Nanobody substitutions against a Megamonas DUF4258 protein

The target is a DUF4258 domain-containing protein from Megamonas.

Target sequence: MYNPFFKANFYQTRTIAQDIKEDPKYRLEINNCIERFISKDWGDLTTDDIKSNNEAIIYNDRILASYKTSKGKIYIIADATDKNYYETVTVLFANEY

Starting nanobody, numbered sequentially rather than by an antibody scheme: EVQLVESGGGLVQPGGSLRLSCAASGFNFGAYAMSWVRQAPGKGLEWVATIRPPDDRTDYVDSVKGRFTISRDNAKKSLYLQMNSLRAEDTAVYYCARIGLLGGEIDYRGQGTLVTVSS

Structure prediction before any mutation:
């Protein structure tokens, strides 16, 4: 079963990394958002943006997903790539984008 | 592949209005921050405004706040700049720009559209 994120490196901004280090409950929230992302649940987006992500994944173009967390809104973004799989996924607070 | 095509520029009197459009294709438009930047004769590029997905958060250079409005329509893959109360110093070539993730760098730019504000 092919998943386009199977080889991707998941990165976190400094602020995300610090919060999950200091707060094990928040680490579980972030892990849940990552699992949703891998399962192609793009979170809190419009129907049109969900459709656009679903089309973009065919060409490994940028995917942006949005989730509400106890410490604020986060984005999970897969970078566009020329390969047939994503290489880099970044977790960040919305205000960092 | 990635294409950004600006339109809507022209000659306008001070105090007038123009609406610029940018047609985007070849990429997941709704996942990218987009900007308008401009270049006046003999000057470097000046950042004008940015709109950030998915919530359409906007930010503007101080000299255009209250006069210009950046907007987008993801279904039409289009970016807009409504320019009101135009001044001579707004004369420039305006470019639609796609912005990289964390660096804020322009990774693609259109050909530009000329706005001339003159009496």
């Amino acid at each position: 079963m092919y998943n386009p994120f199977f080889k991707a490196n998941f990165y976190q901004t400094r602020t995300i990394a610090q919060d999950i280090k200091e707060d094990p409950k928040y680490r579980l929230e972030i892990n849940n958002c990552i699992e949703r992302f891998i399962s192609k649940d793009w979170g809190d987006l419009t129907t049109d943006d969900i459709k656009s992500n679903n089309e973009a994944i065919i060409y490994n173009d940028r995917i942006l997903a949005s989730y509400k967390t106890s410490k604020g809104k986060i984005y999970i973004i897969a970078d566009a790539t020329d390969k047939n799989y994503y290489e880099t996924v970044t977790v960040l607070f919305a205000n960092e984008y | 592949e990635v294409q950004l095509v600006e339109s809507g520029g022209g000659l306008v009197q001070p105090g007038g209005s123009l609406r610029l459009s940018c047609a985007a294709s070849g990429f997941n438009f709704g996942a990218y921050a987009m900007s308008w930047v401009r270049q006046a004769p003999g000057k470097g590029l000046e950042w004008v405004a940015t709109i950030r997905p998915p919530d359409d958060r906007t930010d503007y250079v101080d000299s255009v706040k209250g006069r210009f409005t950046i907007s987008r329509d993801n279904a039409k893959k289009s970016l807009y700049l409504q320019m009101n109360s135009l001044r001579a110093e707004d004369t420039a070539v305006y470019y639609c720009a796609r912005i990289g993730l964390l660096g804020g760098e322009i990774d693609y730019r259109g050909q530009g559209t000329l706005v001339t504000v003159s009496s």

Every structure and binding outcome here is a computed prediction, not a measurement.

Versus the starting design, our first baseline, the Tyr32Val candidate is predicted to be the weaker binder. This CDR1 substitution trades an aromatic ring for a small branched side chain. Neither design is placed reliably on the target, so contacts cannot explain the difference.

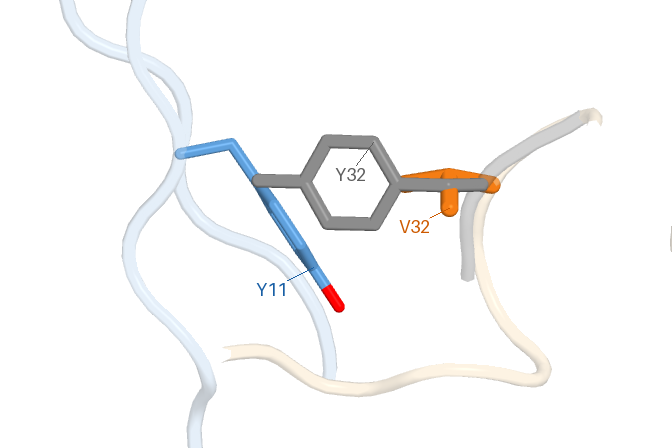
Tyr32Val near target Tyr11, with the old binder overlaid on the new pose, the old side chain gray, the new one orange and the target blue. These views use one predicted model apiece and draw its polar contacts as dashes; the discussion ignores those that don't recur across predictions.

Adding Leu101Phe in CDR3 should leave predicted binding about the same. The phenylalanine rests against target Asn31, Ile34, Glu35 and Ile38, and its backbone hydrogen-bonds to Asn31. These contacts bring no clear advantage, and leucine stays.

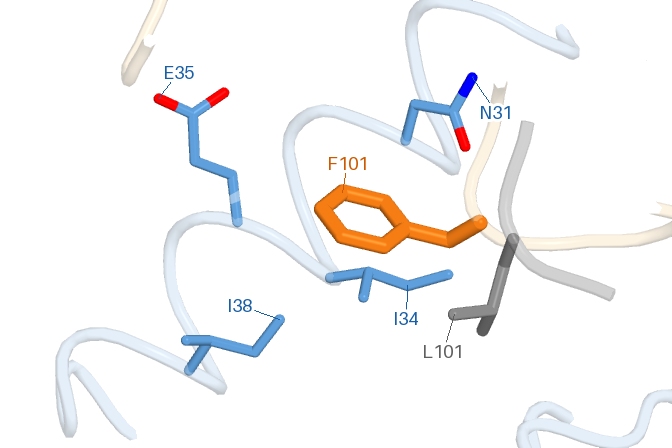
Leu101Phe among target Asn31, Ile34, Glu35 and Ile38, with the old binder overlaid on the new pose.

Swapped into the baseline, Asp55Gly impairs predicted binding. It removes a negative charge from CDR2 and loosens the backbone, but docking is uncertain both before and after, so the cause remains open.

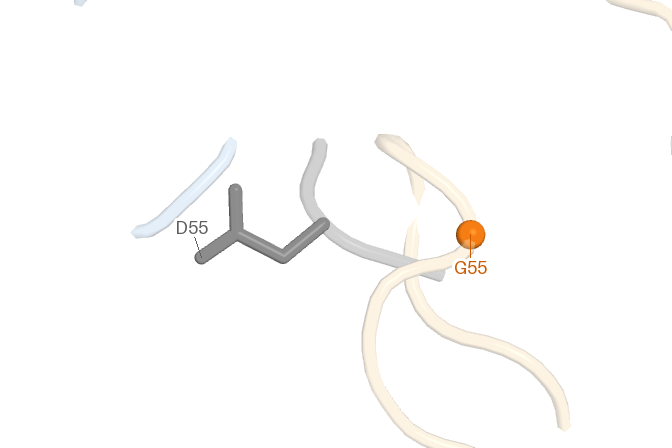
Asp55Gly, with the old binder overlaid on the new pose and no target residue near enough to draw.

If Tyr32Asn is applied, binding is expected to go up. The nanobody now adopts a credible position, with the asparagine touching and hydrogen-bonding to target Arg62. A small polar amide plausibly suits that arginine, and this candidate becomes the baseline.

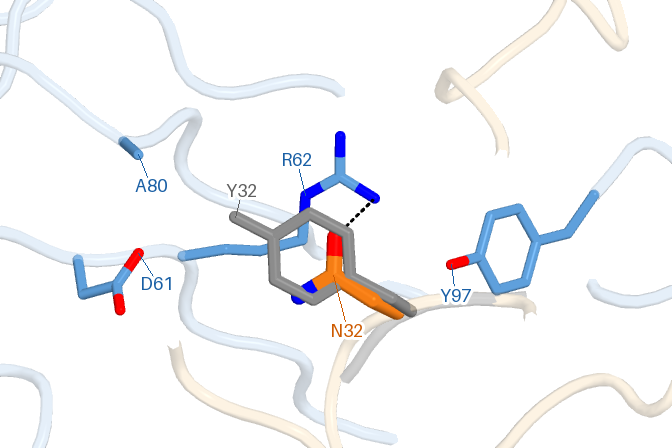
Tyr32Asn with target Asp61, Arg62, Ala80 and Tyr97.

Assuming the binder acquires Pro53Thr, the modelled complex will be less stable. This CDR2 proline lies against target Leu64 and Tyr97, whereas the threonine candidate has no dependable placement. Proline may supply both a nonpolar surface and a useful restraint on the loop.

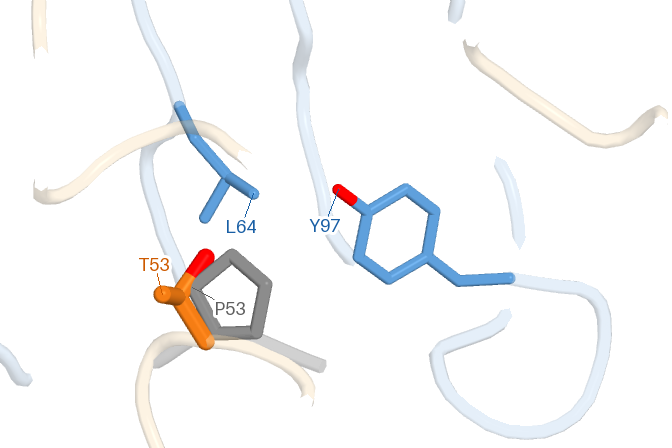
Pro53Thr beside target Leu64 and Tyr97.

Versus the baseline, Leu101Pro is predicted to give the stronger binder. Leucine's contacts with target Ile77 and Tyr97 give way to a hydrogen bond from the proline's backbone to target Arg62. Binder Asp55 gains a hydrogen bond to target Tyr75, while binder Asn28 loses its backbone bond to target Asp61. A stiffer CDR3 may seat the whole interface better. Pro101 is carried forward.

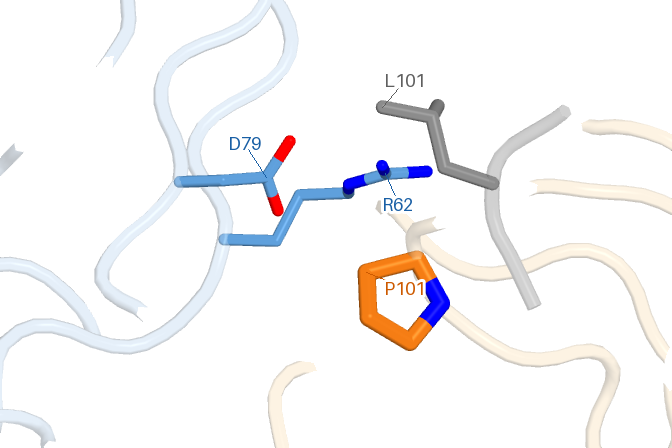
Leu101Pro near target Arg62 and Asp79, with the old binder overlaid on the new pose.

Adding Pro53Phe should make predicted binding far weaker. Proline touches target Tyr97, and with phenylalanine the docking becomes unreliable. Since a polar and an aromatic replacement both lose, proline's compact shape probably matters more than hydrophobicity alone.

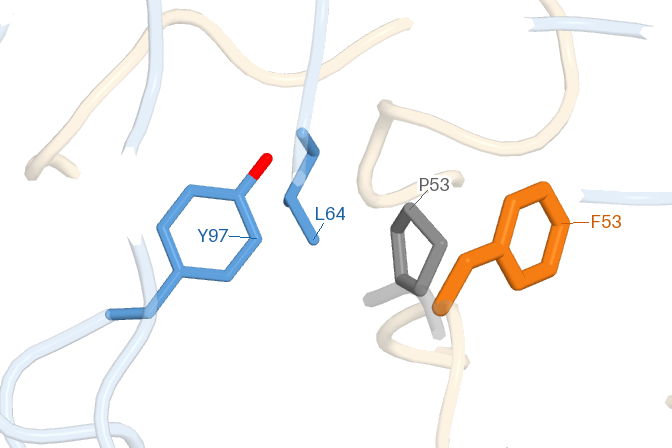
Pro53Phe beside target Leu64 and Tyr97.

Swapped into the baseline, Asn32Phe hardly alters predicted binding. Asparagine now only grazes target Arg62 and Tyr97, while the ring packs against Arg62. Elsewhere, the binder gains hydrogen bonds to target Asp61 and Arg62 and contact with Leu64, but loses bonds to Tyr97 and Ser52. These changes may cancel, and Asn32 stays.

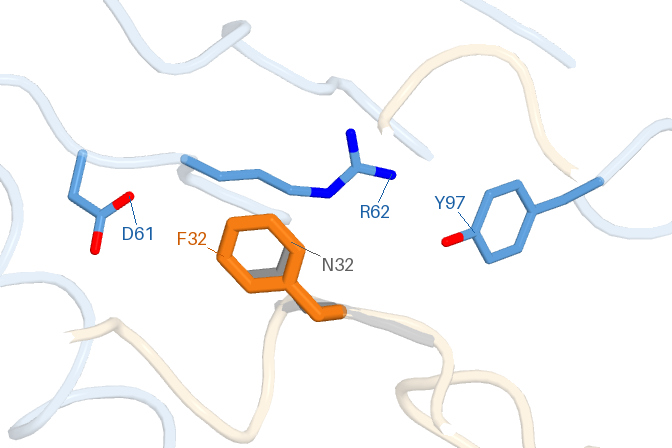
Asn32Phe with target Asp61, Arg62 and Tyr97.

If Asn28Ser is applied in CDR1, expected binding drops sharply. Asparagine sits against target Ser52 and Ala56 and hydrogen-bonds to Asn53 and the backbone of Arg62. With serine, no trustworthy arrangement emerges. Its short hydroxyl side chain probably cannot bridge both partners as the amide does.

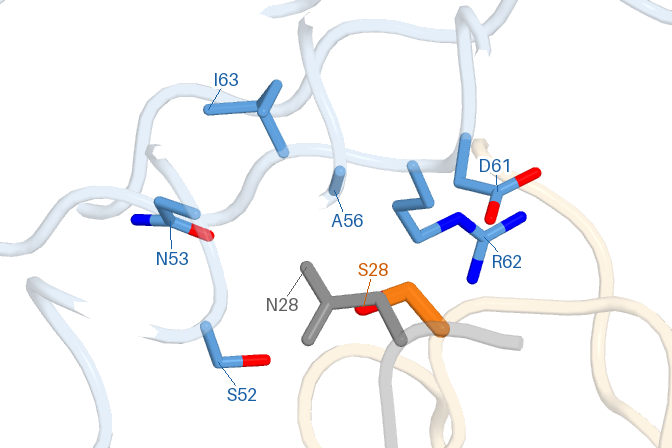
Asn28Ser among target Ser52, Asn53, Ala56 and Arg62.

Assuming the binder acquires Pro54Met in CDR2, the modelled complex will be about as stable as before. Methionine keeps proline's contacts with target Leu45, Leu64 and Tyr75 and also reaches Asp49. The binder gains bonds to target Asp61 and Arg62 but loses those to Tyr97, Tyr75 and Asp49, apparently an even trade. Proline stays.

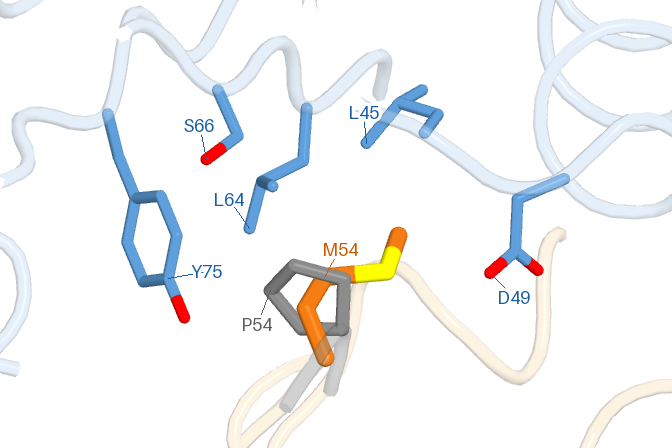
Pro54Met among target Leu45, Asp49, Leu64 and Tyr75.

Versus the baseline, Asn28Asp is predicted to bind far more weakly, and its placement is uncertain. Aspartate matches asparagine in size, but cannot donate a hydrogen bond, as the link to the backbone of target Arg62 may require. Its charge could also repel nearby target Asp61.

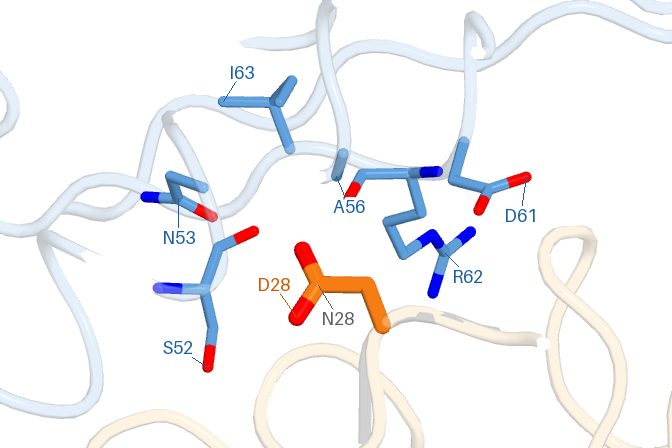
Asn28Asp overlaid on the earlier pose, near target Asn53, Asp61 and Arg62.

Adding Ala31Gly in CDR1 should make predicted binding much weaker. Alanine contacts target Arg62 and bonds through its backbone to target Tyr97, whereas the glycine candidate finds no convincing position. Losing the methyl group probably costs both packing and loop rigidity.

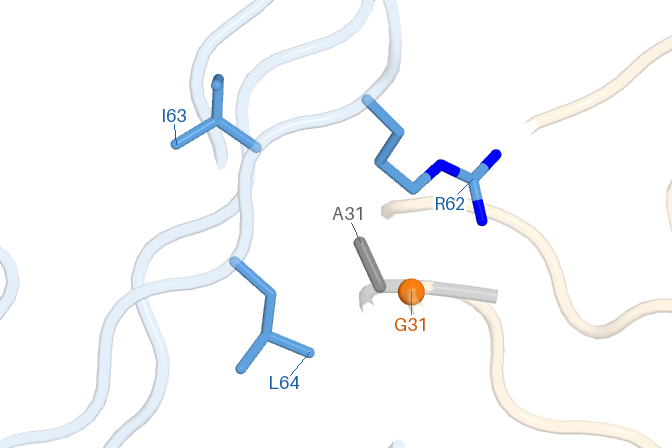
Ala31Gly beside target Arg62, Ile63 and Leu64.

Swapped into CDR2, Arg52Lys boosts predicted binding. Arginine scarcely reaches target Tyr97, but lysine lies against it and hydrogen-bonds to its backbone. Tyr97 ends the target chain, so its terminal carboxylate may suit lysine's compact charged tip. Although binder Ala31 loses its bond to Tyr97 and Pro53 its packing there, Lys52 joins the baseline.

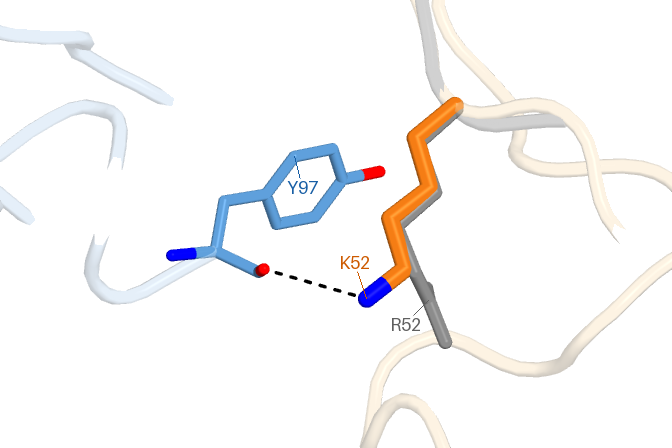
Arg52Lys beside target Tyr97.

If Pro54Ile is applied, binding is expected to go down. Both residues contact target Leu45, Leu64 and Tyr75, and binder Pro53 even gains contacts. In the binder framework, however, Arg72 loses a salt bridge to target Asp49 and Asn74 a hydrogen bond to target Ser52. The branched side chain may shift how the binder sits.

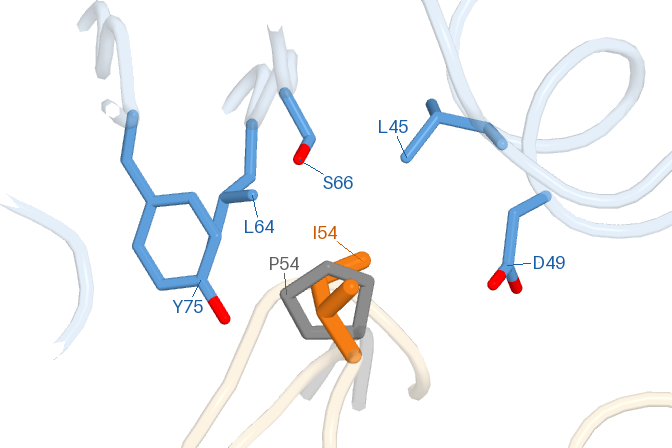
Pro54Ile among target Leu45, Leu64 and Tyr75.

Assuming the binder acquires Lys52Ser, the modelled complex will be far less stable. Serine merely brushes target Tyr97, giving up lysine's packing and hydrogen bond. Binder residues 31 to 33 gain hydrogen bonds, while links to target Tyr75, Asp49 and Ser52 disappear. Reach and a suitably shaped positive tip both seem to matter.

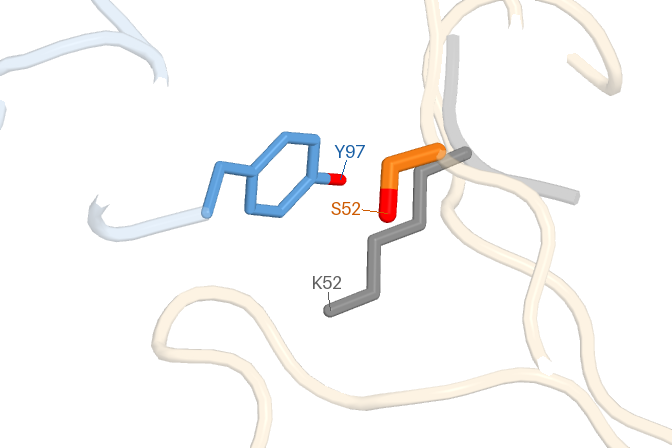
Lys52Ser beside target Tyr97.

Versus the baseline, Asn32Leu is predicted to be a much weaker binder. Asparagine's faint contact with target Arg62 is replaced by leucine packing against target Glu35 in a different binding mode. That suggests an aliphatic side chain here supports the previous arrangement poorly.

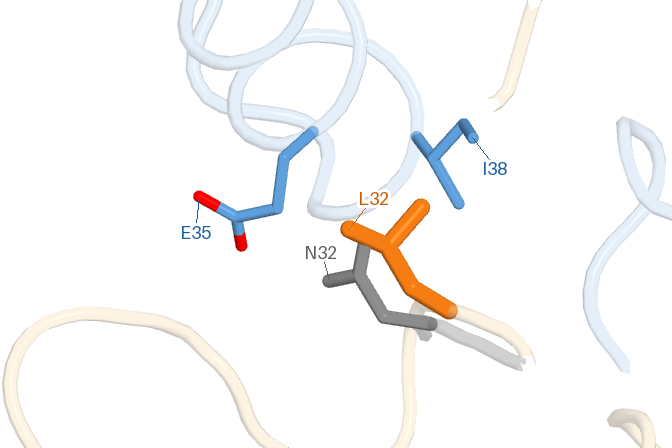
Asn32Leu near target Glu35 and Ile38, with the old binder overlaid on the new pose.

Adding Pro54Met to the present baseline should make predicted binding far weaker. Methionine retains the contacts with target Leu45, Leu64 and Tyr75, with the same gains and losses elsewhere as isoleucine, so contacts do not explain the larger penalty. This substitution is about neutral alongside binder Arg52 but costly alongside Lys52: tolerance depends on the neighbours.

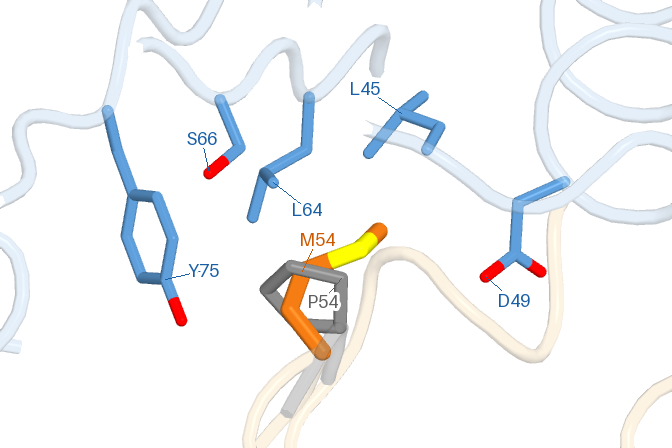
Pro54Met with target Leu45, Asp49, Leu64, Ser66 and Tyr75.

Swapped into the baseline, Pro53Glu severely impairs predicted binding. Proline here only skims target Leu64, Tyr75 and Tyr97. Glutamate packs against Leu64 and Tyr97, hydrogen-bonds to the latter and forms a salt bridge with target Arg62. Yet binder Lys52 loses its hold on Tyr97, and binder Asp55 its packing against target Lys73. Disturbing these neighbours probably outweighs the new contacts.

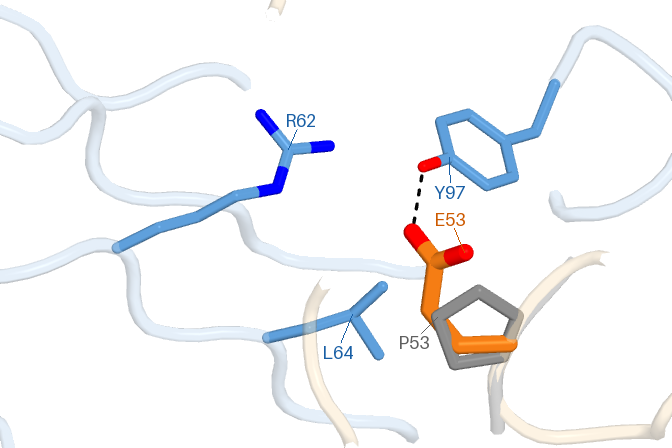
Pro53Glu with target Arg62, Leu64 and Tyr97.

If Asn32Tyr is applied, binding is expected to go up. Where asparagine hardly meets target Arg62, tyrosine packs against both Arg62 and Asp61 and hydrogen-bonds to Asp61. Binder Pro53 also settles against target Leu64 and Tyr97. The framework links from Arg72 to target Asp49 and Asn74 to target Ser52 vanish here too, so their loss alone cannot explain the position 54 results. Tyr32 is kept, restoring the starting residue, which may pay off only once other substitutions have positioned the loops.

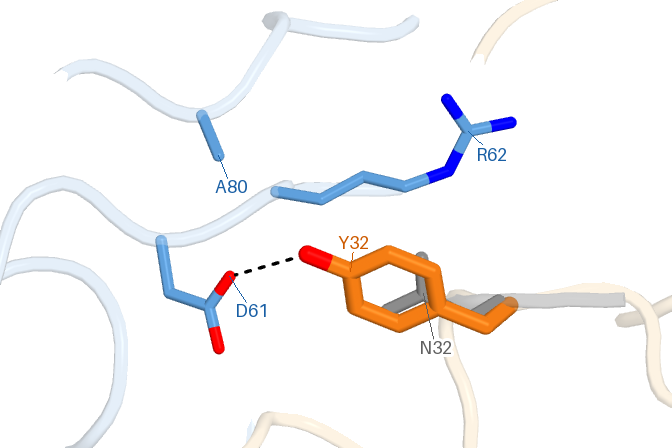
Asn32Tyr with target Asp61, Arg62 and Ala80.

The best design overall differs from the start by Arg52Lys + Leu101Pro. It is predicted to bind far better, and its interface is modelled with confidence.

Final sequence: EVQLVESGGGLVQPGGSLRLSCAASGFNFGAYAMSWVRQAPGKGLEWVATIKPPDDRTDYVDSVKGRFTISRDNAKKSLYLQMNSLRAEDTAVYYCARIGPLGGEIDYRGQGTLVTVSS

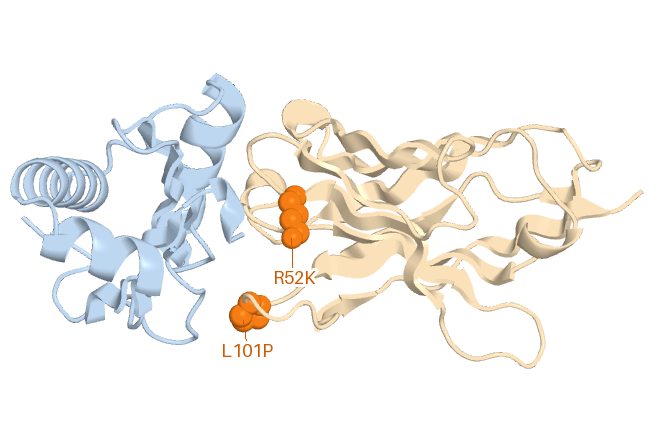
The final complex, with the target pale blue, the binder pale orange and the side chains of Arg52Lys + Leu101Pro as orange spheres.

Against this target, the predictions favor a CDR1 that grips the loop at target Asp61 and Arg62. That means an amide at binder position 28, which also bonds to target Asn53, alanine at 31 and, with Lys52 and Pro101 present, tyrosine at 32. In CDR2 they favor lysine at 52 against target Tyr97, and prolines at 53 and 54 over the nonpolar surface of target Leu45, Leu64, Tyr75 and Tyr97. In CDR3 they favor proline at 101, perhaps for loop shape, while neighbouring Leu102 touches target Tyr97. Around this core, binder Asp55 pairs with target Lys73 and Tyr75, binder Arg57 bonds to the backbone of target Ala94 and Tyr97, and binder Asn74 bonds to target Asp49.

The predictions disfavor serine or aspartate at binder position 28, glycine at 31 or 55, valine or leucine at 32, serine at 52, and every tested replacement of the CDR2 prolines once Lys52 is present. Extra contacts at one position are no assurance of better predicted binding if its neighbours lose theirs.